Minibinder variants against a Micrococcales glyoxalase-like domain-containing protein

The binder covers a run of strands, their connecting loops and part of a neighbouring helix on its target, a glyoxalase-like domain-containing protein from Micrococcales. None of these binders has been made or assayed, so all structures and outcomes are computed predictions.

Target sequence: MPTELVLLSDVEPTSEVMVRAASVDHPLGSFLEYRDGQIRQFVDADGNALLQIYRTRPVSVPREAAAAVQDPPQSFALWTDLAVPYGAPETARALADSIAEAVGGVVRERA

Starting minibinder, 91 residues: DFLDKLGLANFSPARRARLRRRATPAQKRVFREFAEAYDRLEEVEDRGPDSPEYAAARAAWLRAQAEVIRVLKELGELKPFAHLDEEDEED

Predicted structure:
Amino acid sequence: MPTELVLLSDVEPTSEVMVRAASVDHPLGSFLEYRDGQIRQFVDADGNALLQIYRTRPVSVPREAAAAVQDPPQSFALWTDLAVPYGAPETARALADSIAEAVGGVVRERA
Amino acid sequence: DFLDKLGLANFSPARRARLRRRATPAQKRVFREFAEAYDRLEEVEDRGPDSPEYAAARAAWLRAQAEVIRVLKELGELKPFAHLDEEDEED
Repeated sequence: MPTELVLLSDVEPTSEVMVRAASVDHPLGSFLEYRDGQIRQFVDADGNALLQIYRTRPVSVPREAAAAVQDPPQSFALWTDLAVPYGAPETARALADSIAEAVGGVVRERA
Repeated sequence: DFLDKLGLANFSPARRARLRRRATPAQKRVFREFAEAYDRLEEVEDRGPDSPEYAAARAAWLRAQAEVIRVLKELGELKPFAHLDEEDEED
């Protein structure tokens, strides 16, 4: 089963913010943006995928969005889908949590 | 253009020009296949994560993505964060 996470926040996780957060533990990592930012990806020094981050979207129906995640926060304005690569899910989650902290958001699993 | 379909938004014009100039036809095919794999994934996304079509499309897309990374590394265009400021250097 593929693992999908969601970053919920009120502040947009811009590529600059995310790269800064990722560089703490992965200073030799790389950042790629595909499809004009629809898909963003962190890669380690060896070329292994660390985390994929989809384009951030505004939440249009908050009640439905909250129902789609486990343990939703009280409120959030933005939804960013995250994909965890095979083989290193704990590393991917730690990176996702670091990005969330940088924007004052939270990472949640889909319900 | 194959780079337009890939949409490498964080690559400078100089890096994109190097990719266009230096990528072999086989390497350019890798970028096109990635774009096609993503389009297929979008076609089946609403069938949900439990559908076999979504699972297969996602797996194919991840494999195609790994090939893009390999090609970028072969071309010397997989730059670490510490070297992003240096990407504007020209041949």

At the start, the loop after the binder's first helix runs along target residues Phe31 to Asp36. Helix 3 meets target Tyr34 and Arg35, helix 4 lies across the strands, and a loop near the binder's C-terminus reaches the target helix carrying Val19.

The first design, D39L+Q65F+L72Y, is predicted to bind much worse than the start. Originally, binder Asp39 forms a salt bridge with target Arg35, Gln65 hydrogen-bonds to target Gln41 and Gln52, and Leu72 rests on target Leu32. The variant cannot be placed reliably on the target, and no single edit can be blamed.

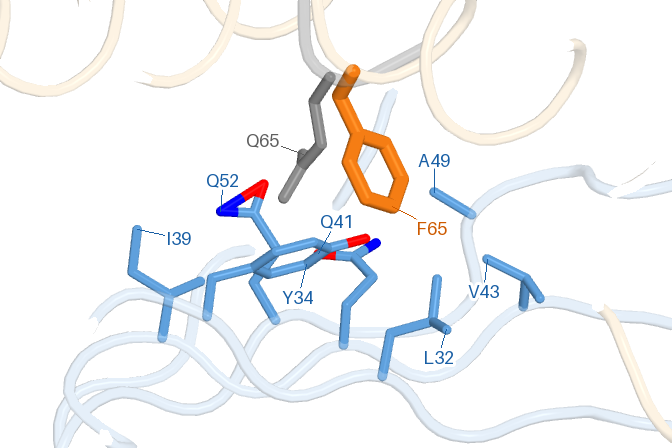
Q65F near target Tyr34, Gln41 and Gln52, with the old side chain gray, the new one orange and target residues blue. Only one of the repeated predictions is pictured each time, with dashes for its possible hydrogen bonds; a bond that most other predictions lack is treated as absent in the text.

Y38L, in helix 3, is predicted to leave binding about the same, so the start remains the running best. Leucine lies against target Arg35 and Ile39 just as tyrosine does, which suggests that the ring and hydroxyl are dispensable here.

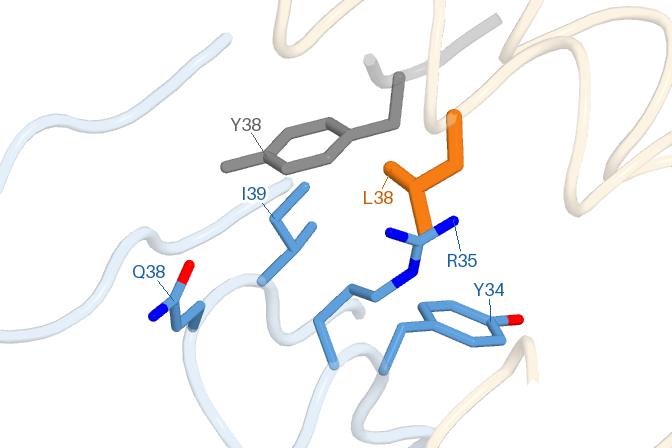
Y38L beside target Tyr34, Arg35, Gln38 and Ile39.

A35Q+F81W+A82L underperforms the start in silico. Beforehand, binder Phe81 nestles among target residues including Val19, Ser23, Phe31 and Phe42, while both alanines only graze the target. Tryptophan may be too bulky for this pocket, but without a dependable pose or separate edits that remains a guess.

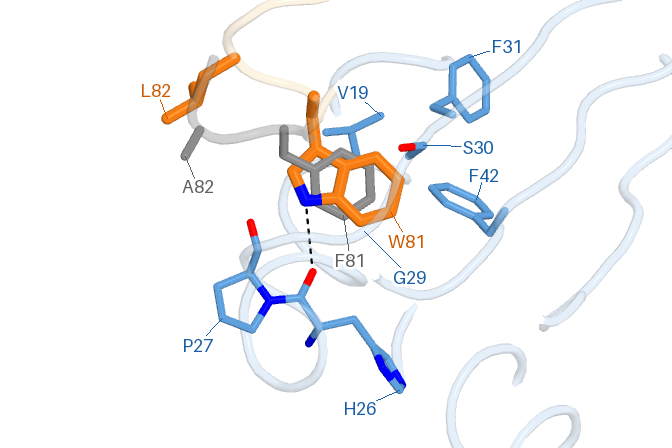
F81W and A82L with target Val19, Pro27, Phe31 and Phe42.

Y38M+F81I is predicted to bind much more tightly and becomes the running best. Binder Met38 keeps the contact with target Arg35 and trades target Ile39 for Tyr34. Binder Ile81 touches less of the pocket than phenylalanine but retains the backbone hydrogen bond to target Gly29, and binder Ala82 gains one to target Pro27. The smaller side chain may let the loop settle closer, although either edit could account for the gain.

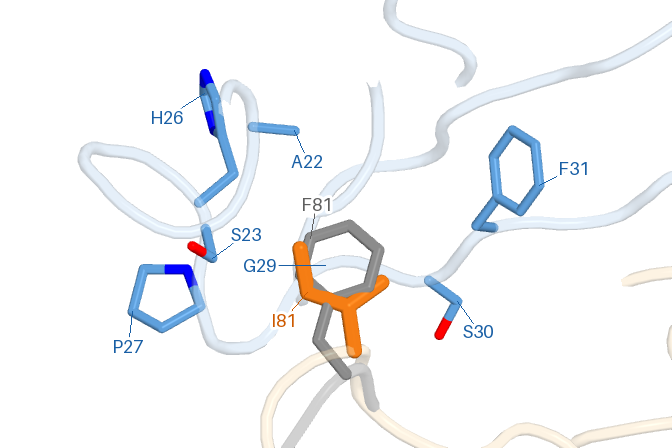
F81I among target Ser23, Pro27, Gly29 and Phe31.

L62E, in helix 4, makes little difference to predicted binding and is not kept. Leucine's contact with target Tyr86 gives way to a glutamate contact with target Pro2, so this position does not appear to require a hydrophobic residue.

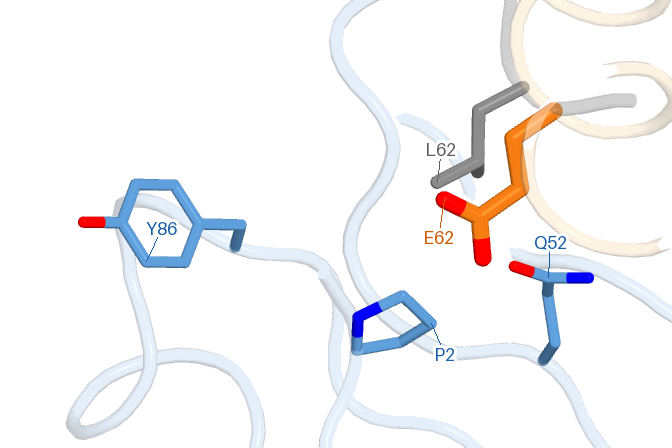
L62E with target Pro2, Gln52 and Tyr86.

F34V, in helix 3, performs about as well as the running best in silico and is also left behind. The binder's phenylalanine leans on target Tyr34, whereas valine makes no lasting contact. Binder Leu6 now touches that tyrosine, perhaps compensating.

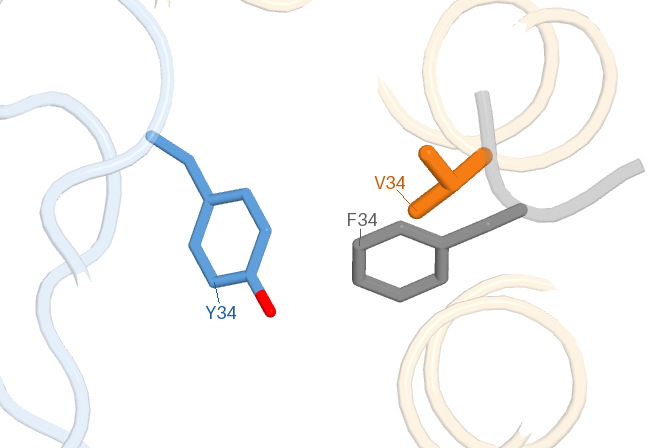
Binder edit F34V next to target Tyr34.

G7D+K79G+I81F is predicted to impair binding severely. Binder Asp7 brings a negative charge close to target Asp36, a likely source of repulsion. Binder Gly79 preserves the backbone hydrogen bond to target Ser30. Phenylalanine refills the pocket, while the bond from binder Ala82 to target Pro27 disappears. The shares of these effects cannot be separated.

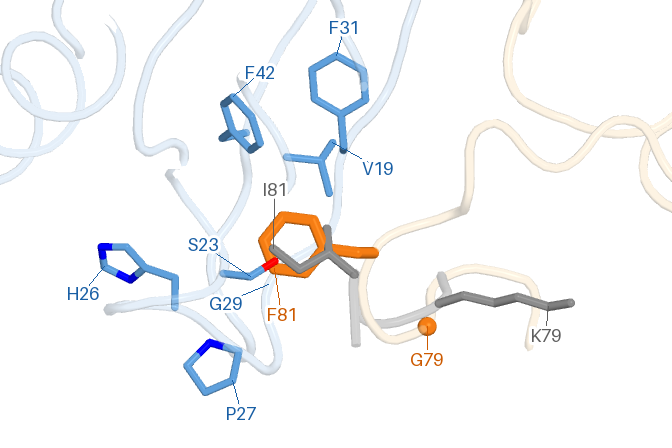
I81F and K79G with target Val19, Pro27, Gly29 and Phe42.

G7A alone is predicted to weaken binding. Binder Gly7 makes backbone hydrogen bonds with target Arg35 and Asp36, but alanine merely brushes target Glu33, and binder Lys5 and Ala35 lose their bonds to target Arg35 too. Glycine fits tight spaces and unusual backbone angles, which may be what this loop needs.

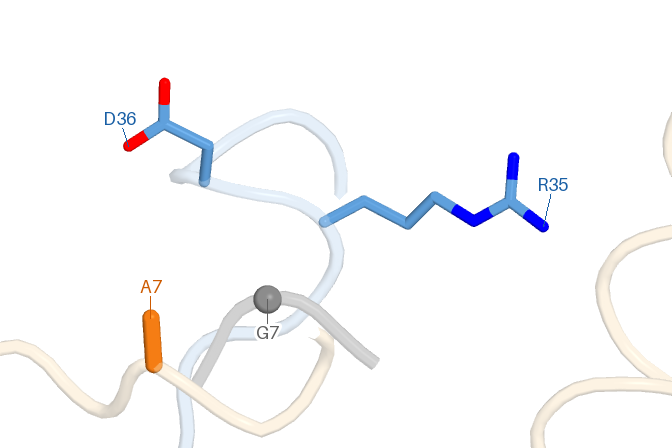
G7A beside target Arg35 and Asp36.

A9T, in the same loop, is predicted to improve binding and is carried forward. Alanine simply rests against target Asp36. Threonine keeps that contact, pairs backbone to backbone with target Glu33, and hydrogen-bonds to the Glu33 side chain and the backbones of both residues. A small hydroxyl-bearing residue seems to suit this polar edge well enough to offset the backbone bonds that binder Gly7 loses.

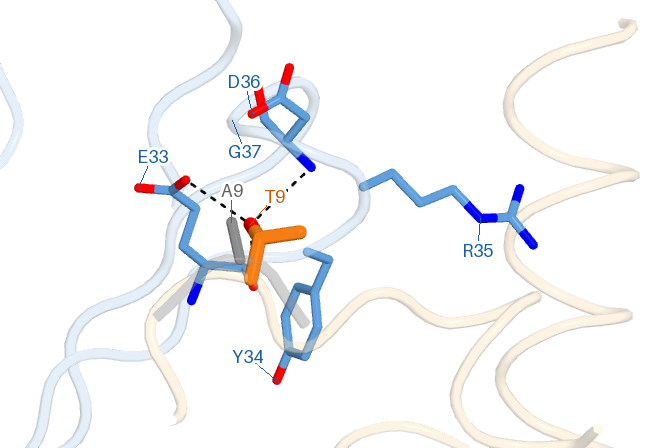
A9T along target Glu33, Tyr34, Arg35 and Asp36.

With T9F+P49F+I81F, the design is predicted to bind far more weakly. Binder Phe9 gives up threonine's hydrogen bonds and lies against target Ser15 and Phe31, while binder Lys5 and Leu6 lose their bonds to target Arg35. Binder Phe49, like the proline, hardly reaches the target, and Phe81 lacks isoleucine's backbone bond to target Pro27. Disruption of the first loop is a plausible cause, though it is not isolated.

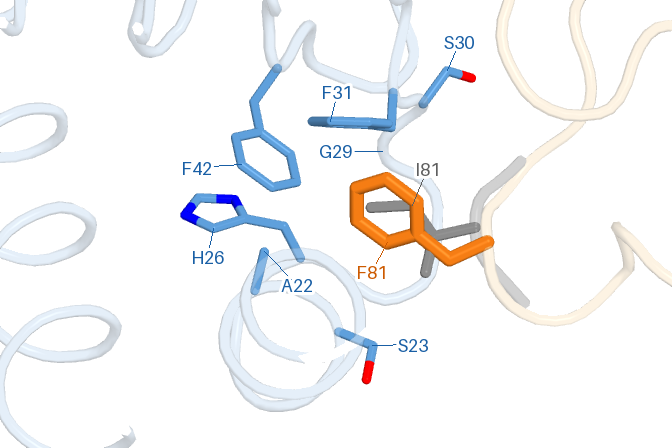
I81F among target Ala22, Ser23, Phe31 and Phe42.

P49F by itself leaves predicted binding essentially unchanged and is not adopted. In the loop between helices 3 and 4, proline skims target Glu4, while phenylalanine lies against target Glu4, Asp81 and Arg110, charged partners that probably offer a ring little. This points to the edits at binder positions 9 and 81 as the likelier trouble in the previous design.

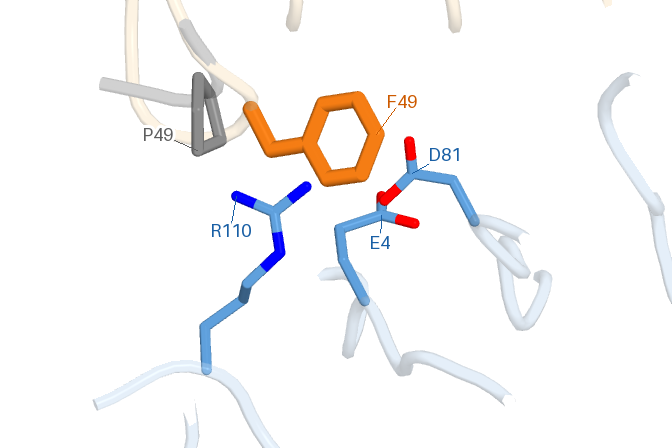
P49F with target Glu4, Asp81 and Arg110.

W61T, in helix 4, is predicted to strengthen binding greatly and joins the running best. Tryptophan contacts target Tyr34, Ile39 and Gln52. Threonine still touches target Ile39 and forms hydrogen bonds to target Gln52 and Tyr54. Binder Phe34 and Leu41 now reach target Ile39 as well, and Met38 gains a backbone bond to target Gln38. Removing the large ring apparently lets helix 3 close in, while the hydroxyl satisfies polar groups on the strands.

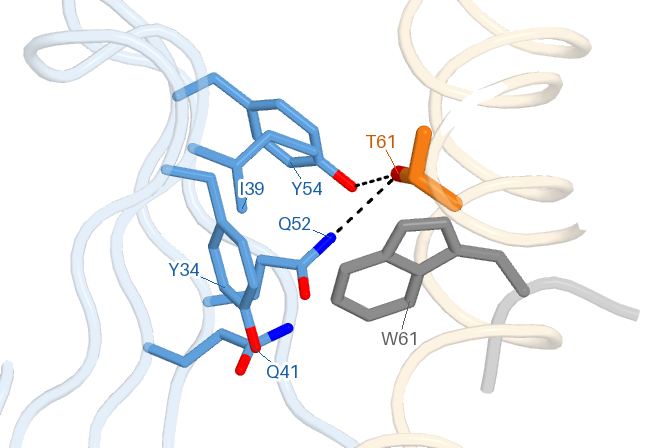
W61T with target Tyr34, Ile39, Gln52 and Tyr54.

At the next position, L62R is predicted to bind much worse. Leucine here fits against target Pro2, Gln52 and Ala83. Arginine exchanges those contacts for a salt bridge with target Glu4, and binder Arg58 loses its backbone bond to target Tyr54 and its contact with target Asp81. Since glutamate is tolerated, albeit before W61T, the problem may be arginine's length or its positive charge one turn from binder Arg58.

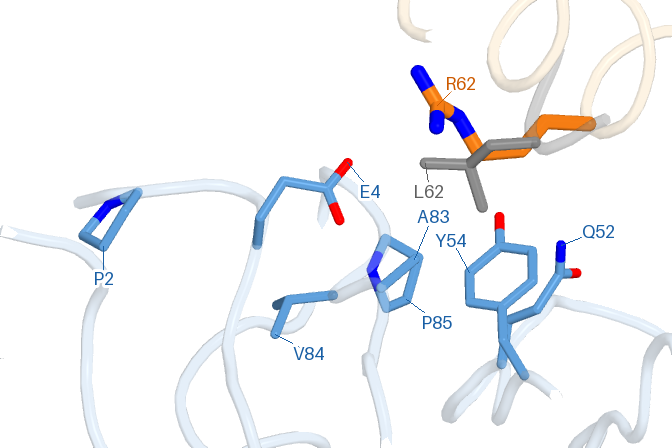
L62R near target Pro2, Glu4, Gln52 and Ala83.

L6D, in helix 1, underperforms the running best in silico. Leucine's packing against target Tyr34 is replaced by a backbone hydrogen bond to target Arg35, and binder Lys5 loses its own bond to that arginine. A short, charged side chain is probably poor cover for the tyrosine ring.

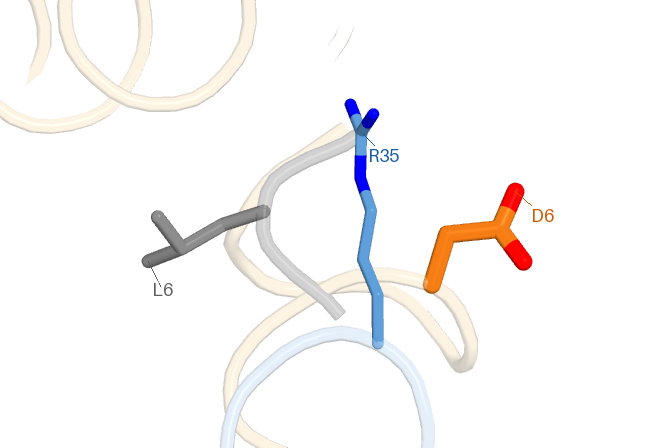
L6D near target Arg35, with the old binder laid onto the new pose.

D50W is predicted to bind about as well as the running best, which stays in place. This binder loop position swaps a salt bridge with target Arg110 for packing against target Glu64, Ala65, Ala68 and Trp79, seemingly an even trade.

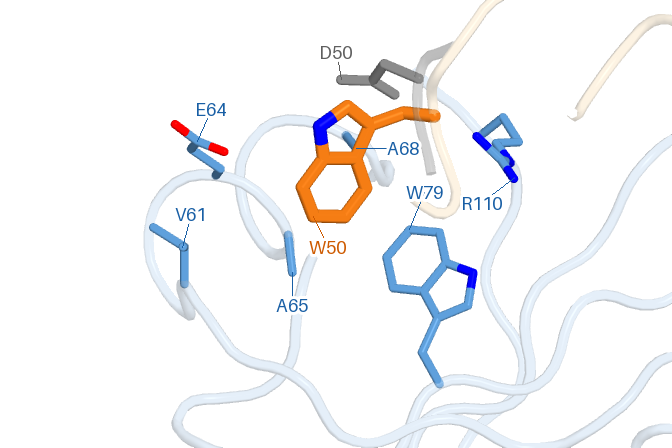
D50W with target Glu64, Ala68, Trp79 and Arg110.

E42R+L62I+Q65G outperforms the running best in silico and is kept. Binder Arg42 gives up glutamate's salt bridge with target Arg35 and sits near the like-charged target Arg55. Binder Ile62 holds on to target Pro2 and Ala83 but not Gln52. Binder Gly65 replaces side-chain packing on target Gln41 with a backbone hydrogen bond, and Thr61 gains one to target Gln52. Glycine may let helix 4 approach the strands more closely, but the contacts do not clearly explain the gain, and no edit can be credited alone.

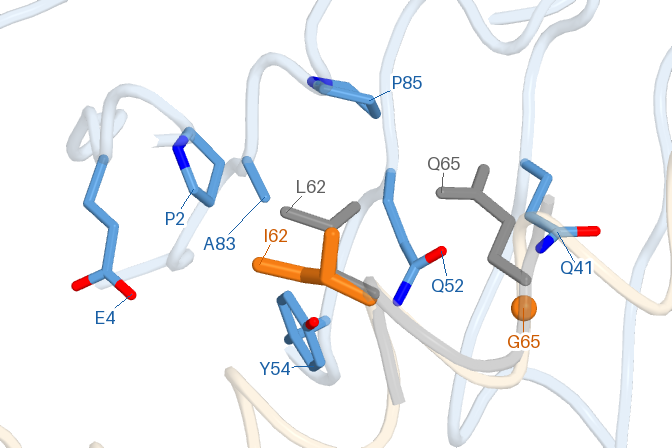
L62I and Q65G with target Pro2, Gln41, Gln52 and Ala83.

The best design overall carries A9T+Y38M+E42R+W61T+L62I+Q65G+F81I. It is predicted to bind much more tightly than the start, and its interface is modelled with confidence.

Final sequence: DFLDKLGLTNFSPARRARLRRRATPAQKRVFREFAEAMDRLREVEDRGPDSPEYAAARAATIRAGAEVIRVLKELGELKPIAHLDEEDEED

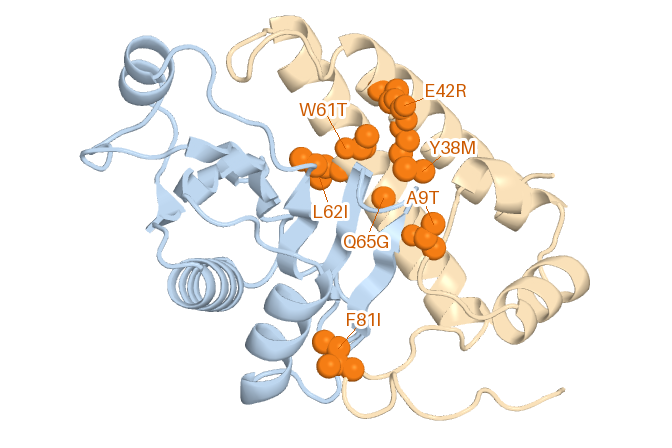
The final complex, with the target pale blue, the binder pale orange and side chains that differ from the start as orange spheres.

Against this target, the predictions favor compact side chains and hydrogen bonds to exposed backbone and polar groups. The clearest support is for threonine at binder position 61, facing target Gln52 and Tyr54, and at position 9, facing target Glu33 and Asp36. They also favor keeping binder Gly7 beside target Arg35 and the hydrophobic Leu6 over target Tyr34. Binder Ile81 anchors the pocket by target Phe31 and Phe42, Met38 covers target Tyr34 and Ile39, and Ile62 and Gly65 face the strands, though these residues, like Arg42, are supported only in combination.

The substitutions tried singly at binder positions 34, 38, 49 and 50 matter little in silico, so extra packing is no guarantee of a gain. The predictions disfavor alanine at binder position 7, aspartate at 6 and arginine at 62. With less certainty, because the edits come in groups, they also disfavor an acid next to target Asp36 and large aromatic side chains at binder positions 9 and 81.